Q: The target is metalloproteinase inhibitor 3 from Pocilloporidae, a family of corals. Every structure and every binding effect discussed here is computed; none has been measured.
Target: MSHLLYITLLLGAVITIDASQCSCPERHPQEAFCGAQFVIRAKVLSQEEYQENFTHIFDLRILKTYKGGYRLHEVESVNVYGSRQRSLFAKAYTFTLDSLCGVKLNNNKVYLISGQIKKGKLELNQCHWNQEWSQITVRQRLGVMRFYRENCACQISPCYTVFCNKKPKLRGCGKPSGIDHDSCEWGHSYCLQNAEKTACSWRKTTDYKSCITKAKP
Starting binder: RMEFLKRVLNPDDIEDFLEVMNSGDGDDDDDDDDREDIVDDLADAFADMMSEEDLDELRRLFR

Modelled complex:
């Protein structure tokens, strides 16, 4: 009798721990880029935690700014003067707790980091696109350099049928449901507006086709 | 230049490479070196697909 109560309490504790996980909507990298206020490539130099207010801070060397450069003057910790600098540094803020969608990054690694600019601070969480640069595909790298930024007028929205994207849509592209960030679509496509700005369609390259071929059973 | 790209990249990659190279950053601020930045970014974008020798050649040919 008593060991059954003990086992039940242990199982309840395990379930409670799992119930507070961070949950994020699925976003194509282009959606994540277009929804972010900043997108940078940065090296994590060091980091600090302040447990009393659940704050985790990354000390960054900014290697490249892909989005939000004109707003970096709002950021207290960023030294941005002119188009040329010997070193550009910033602090980025997240939560210490996974249940608050806190982000974990490793020192001395280069990341694509994106998020919001709030009260003069760069802020990010697990629902923003943050990923080690070495894991970013060629299409995604070219996306943040040009193809996502130039095409944020194209909305990417869920599509729940097999007939998604049979013809160009006026305002955007359909994303298949259930696709995560490792999908061939997320890694190897952009949603591009035509020159007349009358339609959007997916550009899928040879690496997309190769990815699909390898994924088939 | 084109002969190099055809040796190291497929046609889709060449198309996208050239689209990025031709991007209009006609900003002439006081110390404009945006060409070198674009070339370095392209080299970084393709770094996993090329040898170090080819990346060095890319940086030389397109600066």
């Amino acid at each position: 009798m008593s060991h059954l109560l003990y086992i039940t309490l242990l199982l309840g504790a395990v379930i409670t721990i799992d119930a507070s996980q961070c949950s994020c909507p699925e976003r194509h990298p282009q959606e994540a880029f277009c929804g972010a206020q900043f997108v940078i490539r940065a090296k994590v130099l060091s980091q600090e935690e302040y447990q009393e207010n659940f704050t985790h801070i990354f000390d960054l060397r900014i290697l490249k700014t892909y989005k939000g450069g004109y707003r970096l003057h709002e950021v207290e910790s960023v030294n941005v003067y002119g188009s040329r600098q010997r070193s550009l540094f910033a602090k980025a803020y997240t939560f210490t707790l996974d249940s608050l969608c806190g982000v974990k990054l490793n020192n001395n690694k280069v990341y694509l980091i994106s998020g919001q600019i709030k009260k003069g601070k760069l802020e990010l969480n697990q629902c923003h696109w943050n990923q080690e640069w070495s894991q970013i595909t060629v299409r995604q790298r070219l996306g943040v350099m040009r193809f996502y930024r130039e095409n944020c007028a194209c909305q990417i929205s869920p599509c729940y049928t097999v007939f998604c994207n049979k013809k160009p849509k006026l305002r955007g592209c359909g994303k298949p449901s259930g696709i995560d960030h490792d999908s061939c679509e997320w890694g190897h496509s952009y949603c591009l507006q035509n020159a007349e700005k009358t339609a959007c369609s997916w550009r899928k390259t040879t690496d997309y086709k190769s990815c699909i071929t390898k994924a088939k059973p | 230049r084109m002969e190099f790209l055809k040796r190291v990249l497929n046609p889709d990659d060449i198309e996208d490479f050239l689209e990025v190279m031709n991007s209009g950053d006609g900003d002439d601020d006081d110390d404009d070196d945006d060409r070198e930045d674009i070339v370095d970014d392209l080299a970084d974008a393709f770094a996993d697909m090329m040898s170090e020798e080819d990346l060095d050649e890319l940086r030389r040919l397109f600066r």
Assume Leu42Gln were introduced in the binder's third helix. Is binding to the target predicted to drop?

A: Yes, it's predicted to drop, so the starting design remains the current lead. Leu42 rests against the target's Met145, and Gln42 still does. The contact survives but its character changes: a polar side chain probably suits the greasy methionine less well than leucine does.

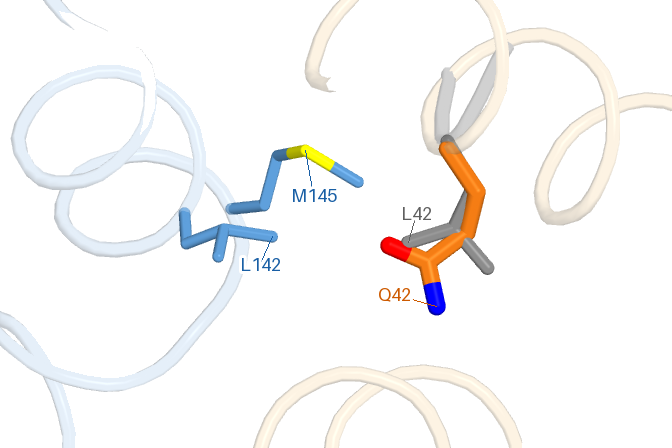
Close-up of Leu42Gln, with the old side chain in gray, the new one in orange and the target's Leu142 and Met145 in blue. Only one of the repeated predictions is pictured each time, with dashes for its possible hydrogen bonds; only those that persist from model to model count as bonds in the text.

Q: Would Asp41Val, one position earlier in the same helix, leave the binder binding the target any differently from the current lead?

A: Yes, far more weakly, by prediction, and the replacement is dropped. Asp41 forms salt bridges with the target's Arg41 and Lys64 and also touches Met145. With valine, the model no longer places the binder with any confidence, so no new contacts can be read. The likely reason is charge: valine cannot pair with two basic residues.

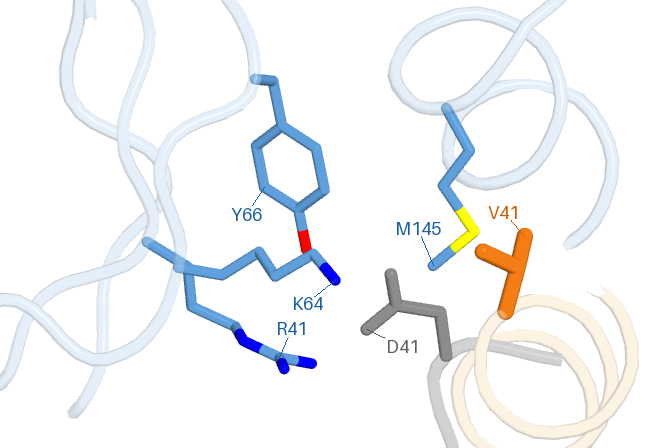
Close-up of Asp41Val, with the target's Arg41, Lys64, Tyr66 and Met145.

Q: How does Ser23Phe, near the end of the binder's second helix, change affinity for the target?

A: It probably leaves it unchanged, so the current lead stays. Ser23 lies against the target's Arg146. Phe23 keeps that contact and reaches Glu150 as well. The added contact brings no predicted gain, perhaps because a greasy ring has little to offer a charged glutamate.

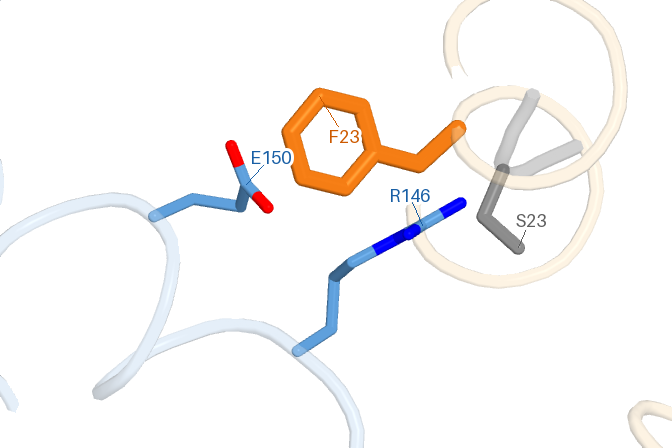
Close-up of Ser23Phe, with the target's Arg146 and Glu150.

Q: Good or bad for binding: Asp31Asn, in the loop between the binder's second and third helices?

A: Neither good nor bad, according to the prediction, and the current lead is kept. Asp31 hydrogen-bonds to the target's Ser83 and touches Arg84. Asn31 holds neither contact steadily, and the binder's Glu19 no longer packs against Arg146, though its other contacts remain. Since the predicted binding holds level, the loop contacts probably contribute little here.

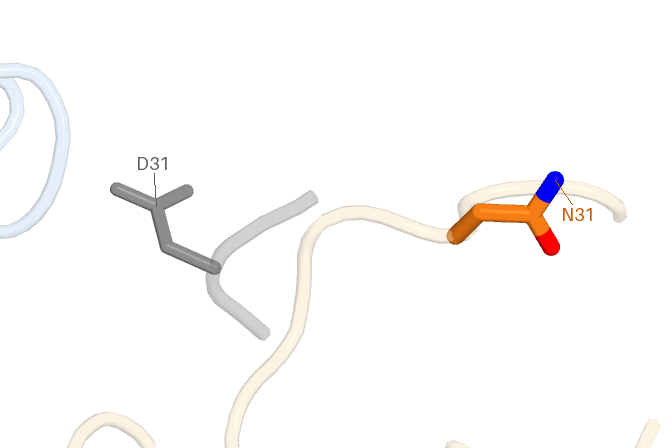
Close-up of Asp31Asn, with the old binder laid onto the new pose and no target residue close enough to be drawn.

Q: Assume Ala45Gly were introduced in the third helix. Is binding to the target predicted to drop?

A: Yes, and by a large margin, so alanine stays. Ala45 packs against the target's Arg141 and Leu142. Gly45 makes only glancing contact with Val138 and Arg141. A new salt bridge from the binder's Asp37 to Lys64 does not make up for it. Glycine has no side chain to fill the space, which may account for part of the loss, though so large a drop from so small a change is not fully explained by the contacts.

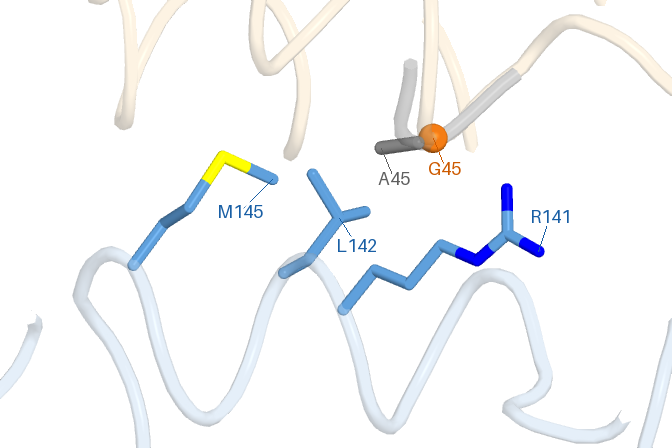
Close-up of Ala45Gly, with the target's Arg141, Leu142 and Met145.

Q: Would Asp29Tyr, in the loop between helices two and three, leave the binder binding the target any differently from the current lead?

A: No, essentially no differently, as far as the prediction shows, and the current lead is unchanged. Asp29 has no lasting contact with the target, and neither does Tyr29. With nothing lost and nothing gained, a level result is what one would expect.

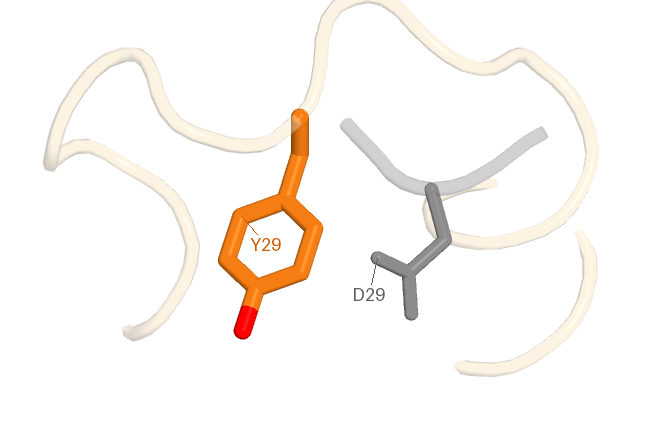
Close-up of Asp29Tyr, with the old binder laid onto the new pose and no target residue close enough to be drawn.

Q: How does the trio Asp16Leu, Asp44Thr and Ala45Lys, one replacement in helix two and two in helix three, change affinity for the target?

A: It probably lowers it greatly, and none of the three is kept. Asp16 forms salt bridges with the target's Arg139 and Arg203, hydrogen-bonds to Tyr190 and touches Phe147. Asp44 pairs with Arg41, while its backbone hydrogen-bonds to Arg141. Ala45 packs on Arg141 and Leu142. The variant has no trustworthy placement on the target. Removing two acids and adding a lysine in a basic neighborhood probably hurts, but the blame cannot be divided among the three.

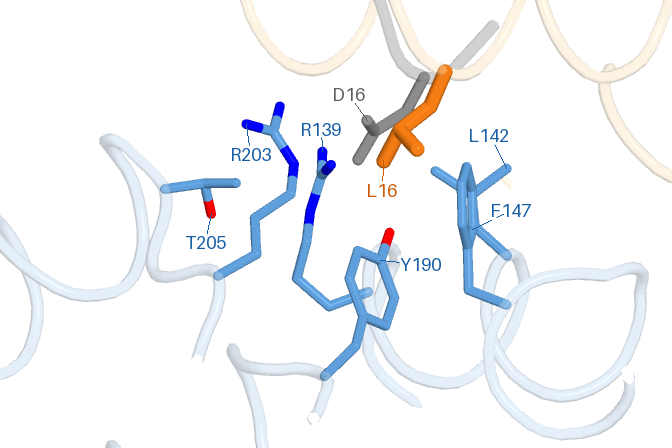
Close-up of Asp16Leu, with the variant laid onto the earlier design's pose and the target's Arg139, Leu142, Phe147, Tyr190, Arg203 and Thr205.

Q: Good or bad for binding: Asp16Trp, Asp41Glu and Phe46Pro together, the first in helix two and the others in helix three?

A: Bad, and severely so in the prediction; the current lead stands. Asp16 and Asp41 both pair with basic target residues, and Phe46 packs on Val138 and Leu142. The variant's pose is too uncertain to show what replaces those contacts. Asp41Glu at least keeps its negative charge, whereas tryptophan at 16 gives one up and proline at 46 removes an aromatic ring. Which change matters most stays open.

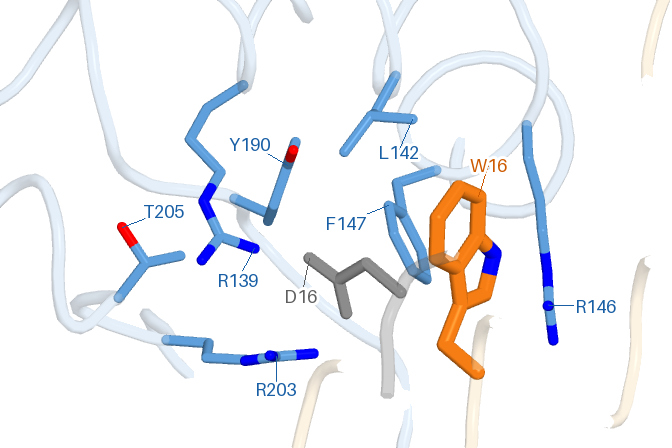
Close-up of Asp16Trp, with the target's Arg139, Leu142, Arg146, Phe147, Tyr190, Arg203 and Thr205.

Q: Assume Glu15Asn, in helix two, were introduced with Asp44Tyr and Ala45Gln, in helix three. Is binding to the target predicted to drop?

A: Yes, it's predicted to drop sharply, and all three are discarded. Glu15 forms a salt bridge with the target's Arg203, Asp44 one with Arg41, and Ala45 packs on Arg141 and Leu142. No reliable pose emerges for the variant. Two acids that face arginines are gone, a plausible cause, but the bulkier residue at 45 could matter too.

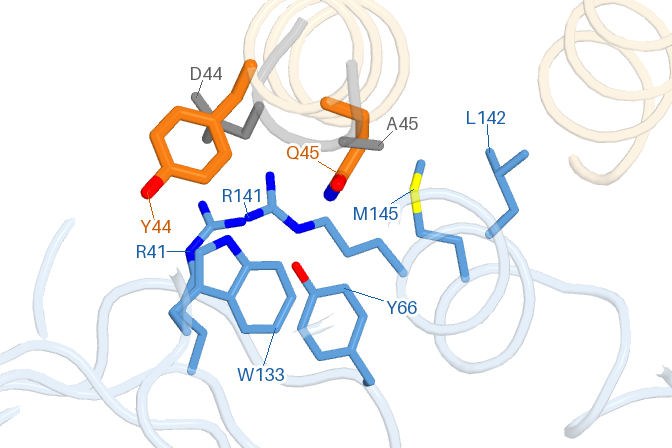
Close-up of Ala45Gln and Asp44Tyr, with the target's Arg41, Tyr66, Trp133, Arg141, Leu142 and Met145.

Q: Would Glu19Gln, in helix two, together with Ile38Leu and Leu42Pro, in helix three, leave the binder binding the target any differently from the current lead?

A: Yes, much more weakly, by prediction, so the current lead holds. Glu19 forms a salt bridge with the target's Arg146 and touches Phe147. Ile38 only grazes Met145, and Leu42 packs on it. The model cannot settle on a pose for the variant. Losing the charge at 19 and the larger greasy side chain at 42 are both possible causes, and this trio cannot separate them.

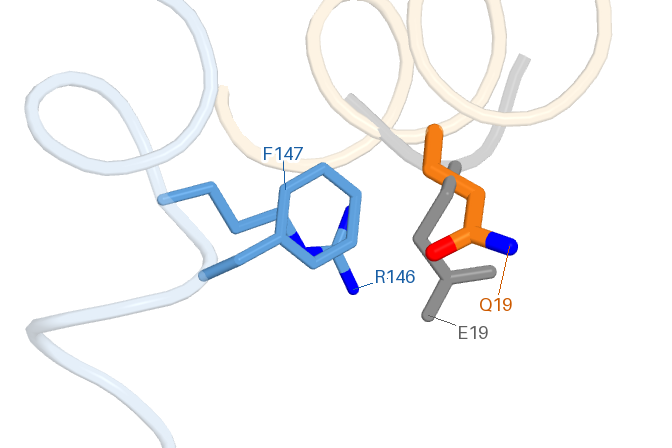
Close-up of Glu19Gln, with the target's Arg146 and Phe147.

Q: How does Asp12Gln, at the start of the second helix, change affinity for the target?

A: It probably lowers it, and aspartate stays. Asp12 forms a salt bridge with the target's Arg203, touches Thr205 and hydrogen-bonds to the backbone of Thr206. Gln12 merely packs on Thr206. Nearby, the binder's Glu19 trades its salt bridge with Arg146 for one with Arg203, and Asp16 loses its hydrogen bond to Tyr190. Glutamine is polar but uncharged, so it cannot replace the salt bridge, a likely reason for the decline.

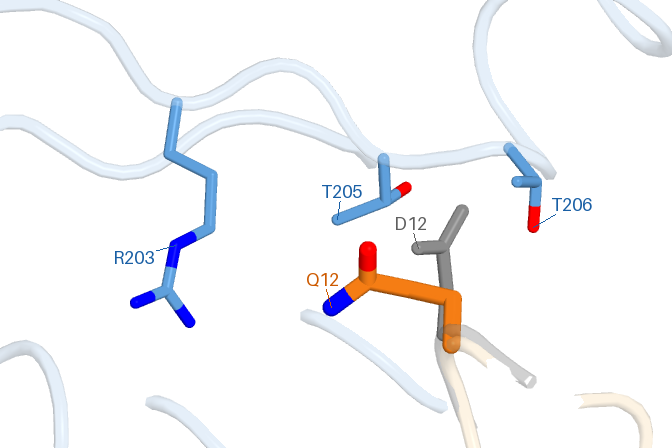
Close-up of Asp12Gln, with the target's Arg203, Thr205 and Thr206.

Q: Good or bad for binding: Glu15Gln in helix two, Asp32Asn in the loop and Ala45Gly in helix three, made together?

A: Bad, according to the prediction, and none is carried forward. Gln15 exchanges a salt bridge with the target's Arg203 for a hydrogen bond. Position 32 has no steady contact before or after. Gly45 only grazes Val138, Arg141 and Met145, and Glu19 loses its salt bridge with Arg146. Ala45Gly is costly by itself, so it probably contributes here. Yet this trio falls less far than that single replacement, which the contacts do not explain.

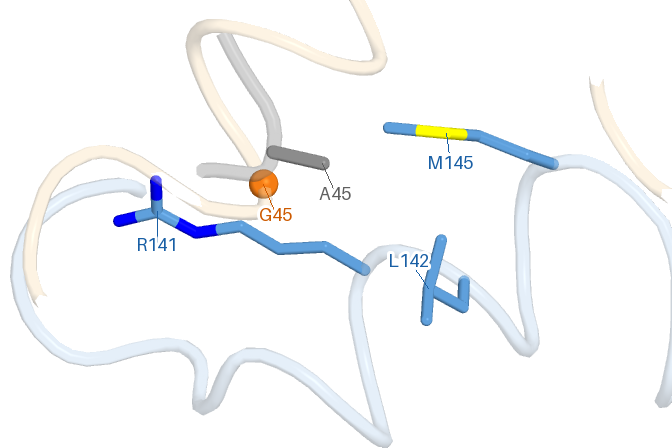
Close-up of Ala45Gly, with the target's Arg141, Leu142 and Met145.

Q: Assume Asp48Trp were introduced in the third helix. Is binding to the target predicted to drop?

A: No, it's predicted to stay level, and the current lead remains. Asp48 forms a salt bridge with the target's Arg141. Trp48 gives that up and packs on Val138 instead, where it takes over from the binder's Met49. A greasy contact seems to offset a lost charge pair at this spot.

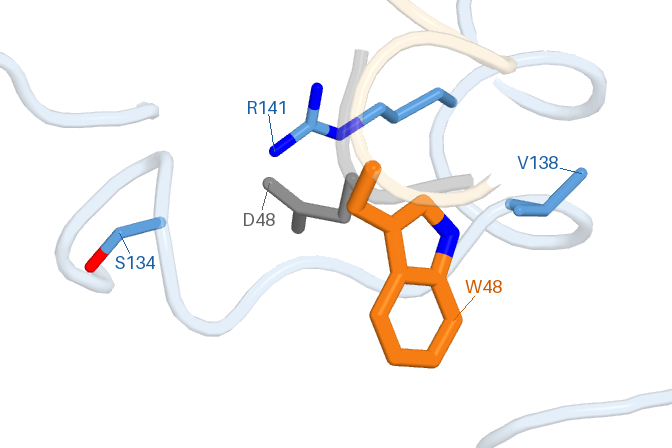
Close-up of Asp48Trp, with the target's Ser134, Val138 and Arg141.

Q: Would Gly26Ser and Asp33Ser, both in the loop, combined with Asp41Glu in helix three, leave the binder binding the target any differently from the current lead?

A: Yes, more strongly, by prediction, and this variant becomes the current lead with all three replacements. Neither serine has a steady contact with the target. Glu41 keeps the salt bridge with Arg41, gives up the one with Lys64 while still touching it, and adds a hydrogen bond to Tyr66. Met49 loses its packing on Val138. The longer acid's new contact may help, but the trio does not prove that it alone is responsible.

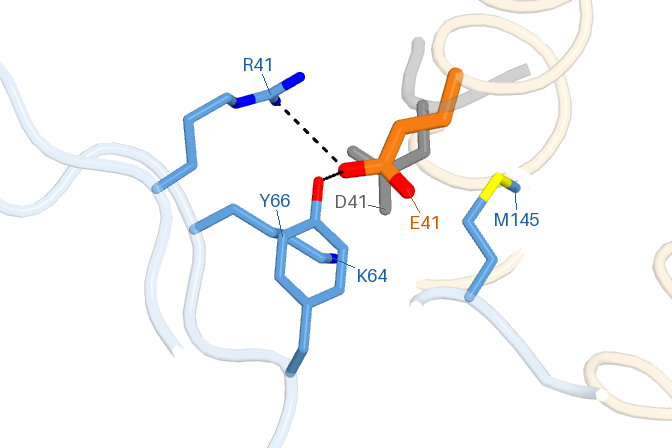
Close-up of Asp41Glu, with the target's Arg41, Lys64, Tyr66 and Met145.

Q: How does Asp30Glu, in the loop, change affinity for the target?

A: It probably leaves it unchanged, so aspartate is retained. Neither acid makes a steady contact with the target. Met49 regains its packing on Val138, with no predicted benefit. The replacement preserves the charge, which fits a level outcome.

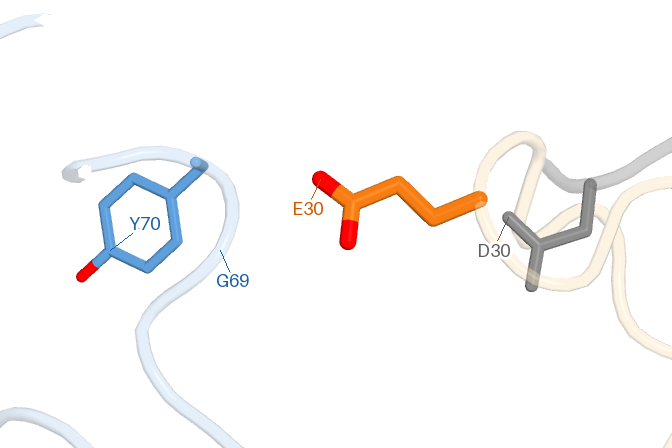
Close-up of Asp30Glu, with the target's Gly69 and Tyr70.

Q: Good or bad for binding: Glu19His, in the middle of the second helix?

A: Good, by prediction, and the histidine joins the current lead. Glu19 has a salt bridge and a backbone hydrogen bond to the target's Arg146, and both disappear. His19 stays against Phe147, packs on Glu150 and hydrogen-bonds to it. Met49 also touches Val138 again. The probable advantage is that histidine suits an acidic neighbor better than another acid does, and its aromatic ring suits Phe147.

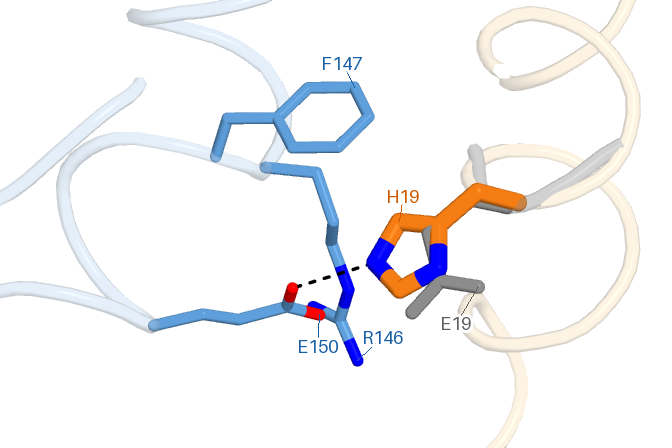
Close-up of Glu19His, with the target's Arg146, Phe147 and Glu150.

Q: Assume Asp16Phe were introduced in helix two. Is binding to the target predicted to drop?

A: Yes, predicted to drop a long way, and Asp16 stays. Phe16 is no bystander: it packs on the target's Arg139, Leu142, Phe147, Tyr190, Arg203 and Thr205. What it lacks is the aspartate's salt bridges with Arg139 and Arg203 and its hydrogen bond to Tyr190. More surface contact apparently cannot pay for the missing charge between two arginines.

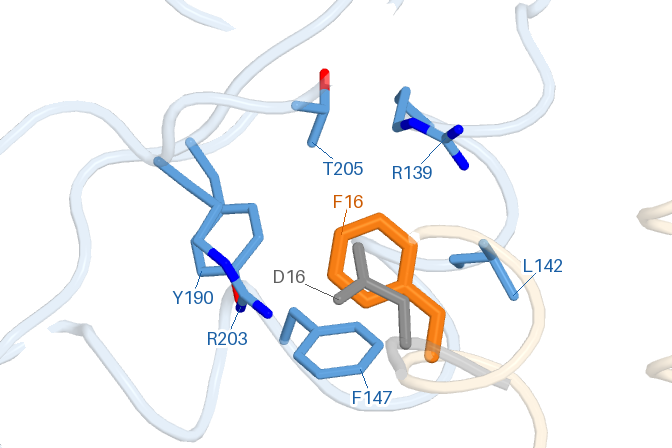
Close-up of Asp16Phe, with the target's Arg139, Leu142, Phe147, Tyr190, Arg203 and Thr205.

Q: Would Asp16Gly and Ser23Leu, in helix two, together with Asp29Asn in the loop, leave the binder binding the target any differently from the current lead?

A: Yes, more weakly, by prediction, and the current lead is kept. Gly16 loses both salt bridges and only brushes Leu142 and Phe147. Leu23 gives up a backbone hydrogen bond to Arg146, and Asn29 no longer packs on Tyr70. The whole pose shifts: Glu41 loses its contacts with Arg41 and Tyr66, and Asp12 ends up near the like-charged Asp207. The missing acid at 16 is a likely contributor, but the three effects are not separated.

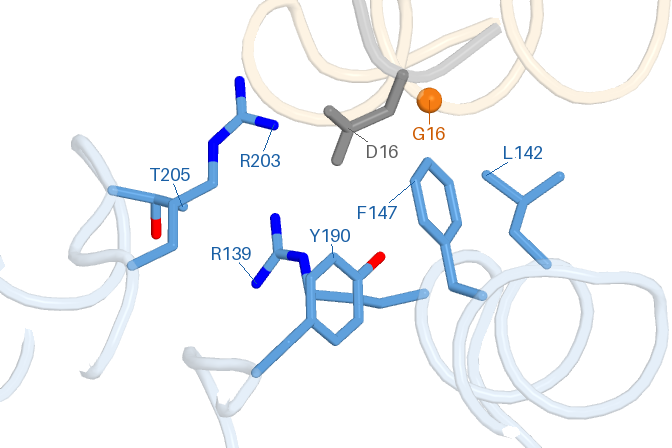
Close-up of Asp16Gly, with the target's Arg139, Leu142, Phe147, Tyr190, Arg203 and Thr205.

Q: Which design is the overall best?

A: The one carrying Gly26Ser, Asp33Ser, Asp41Glu and Glu19His. It is predicted to bind far more strongly than the starting binder, with a confidently modelled interface, though whether it really binds is unknown.
Final binder: RMEFLKRVLNPDDIEDFLHVMNSGDSDDDDDDSDREDIVDELADAFADMMSEEDLDELRRLFR

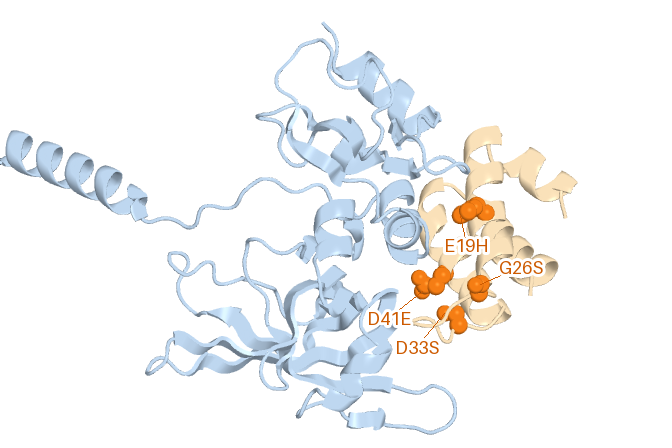
The whole final complex, with the target in pale blue, the binder in pale orange and the side chains that differ from the start as orange spheres.

Q: What does this target want from a binder?

A: The predictions favor acids facing its many basic residues. The clearest case is position 16, where aspartate sits between Arg139 and Arg203: phenylalanine alone is very costly, and every variant with leucine, tryptophan or glycine there also does worse. Position 12 favors aspartate over glutamine. Position 41 needs an acid rather than valine, and glutamate is the choice in the best design, though its own share of that gain is unproven. Acids at 15 and 44 look sensible beside arginines, but they are changed only in combinations.

Helix three also needs a fitted, greasy side. Leucine at 42 is favored over glutamine against Met145, and alanine at 45 over glycine. Lysine and glutamine at 45, and proline at 42 or 46, appear only in failing groups, so they are cautions rather than settled rules. Phe46, packed on Val138 and Leu142, is worth keeping on present evidence.

Acid is not the answer everywhere. At 19, near Phe147 and Glu150, histidine is favored over glutamate. Positions 23, 29, 30, 31 and 48 each tolerate a single replacement, but all except 30 are tested that way only in the starting design. In the final model, the loop acids at 29, 30 and 31 do touch the target, so that freedom may not carry over fully.

Above all, avoid trading a well-paired charge for sheer bulk, and avoid counting contacts without asking whether their chemistry matches.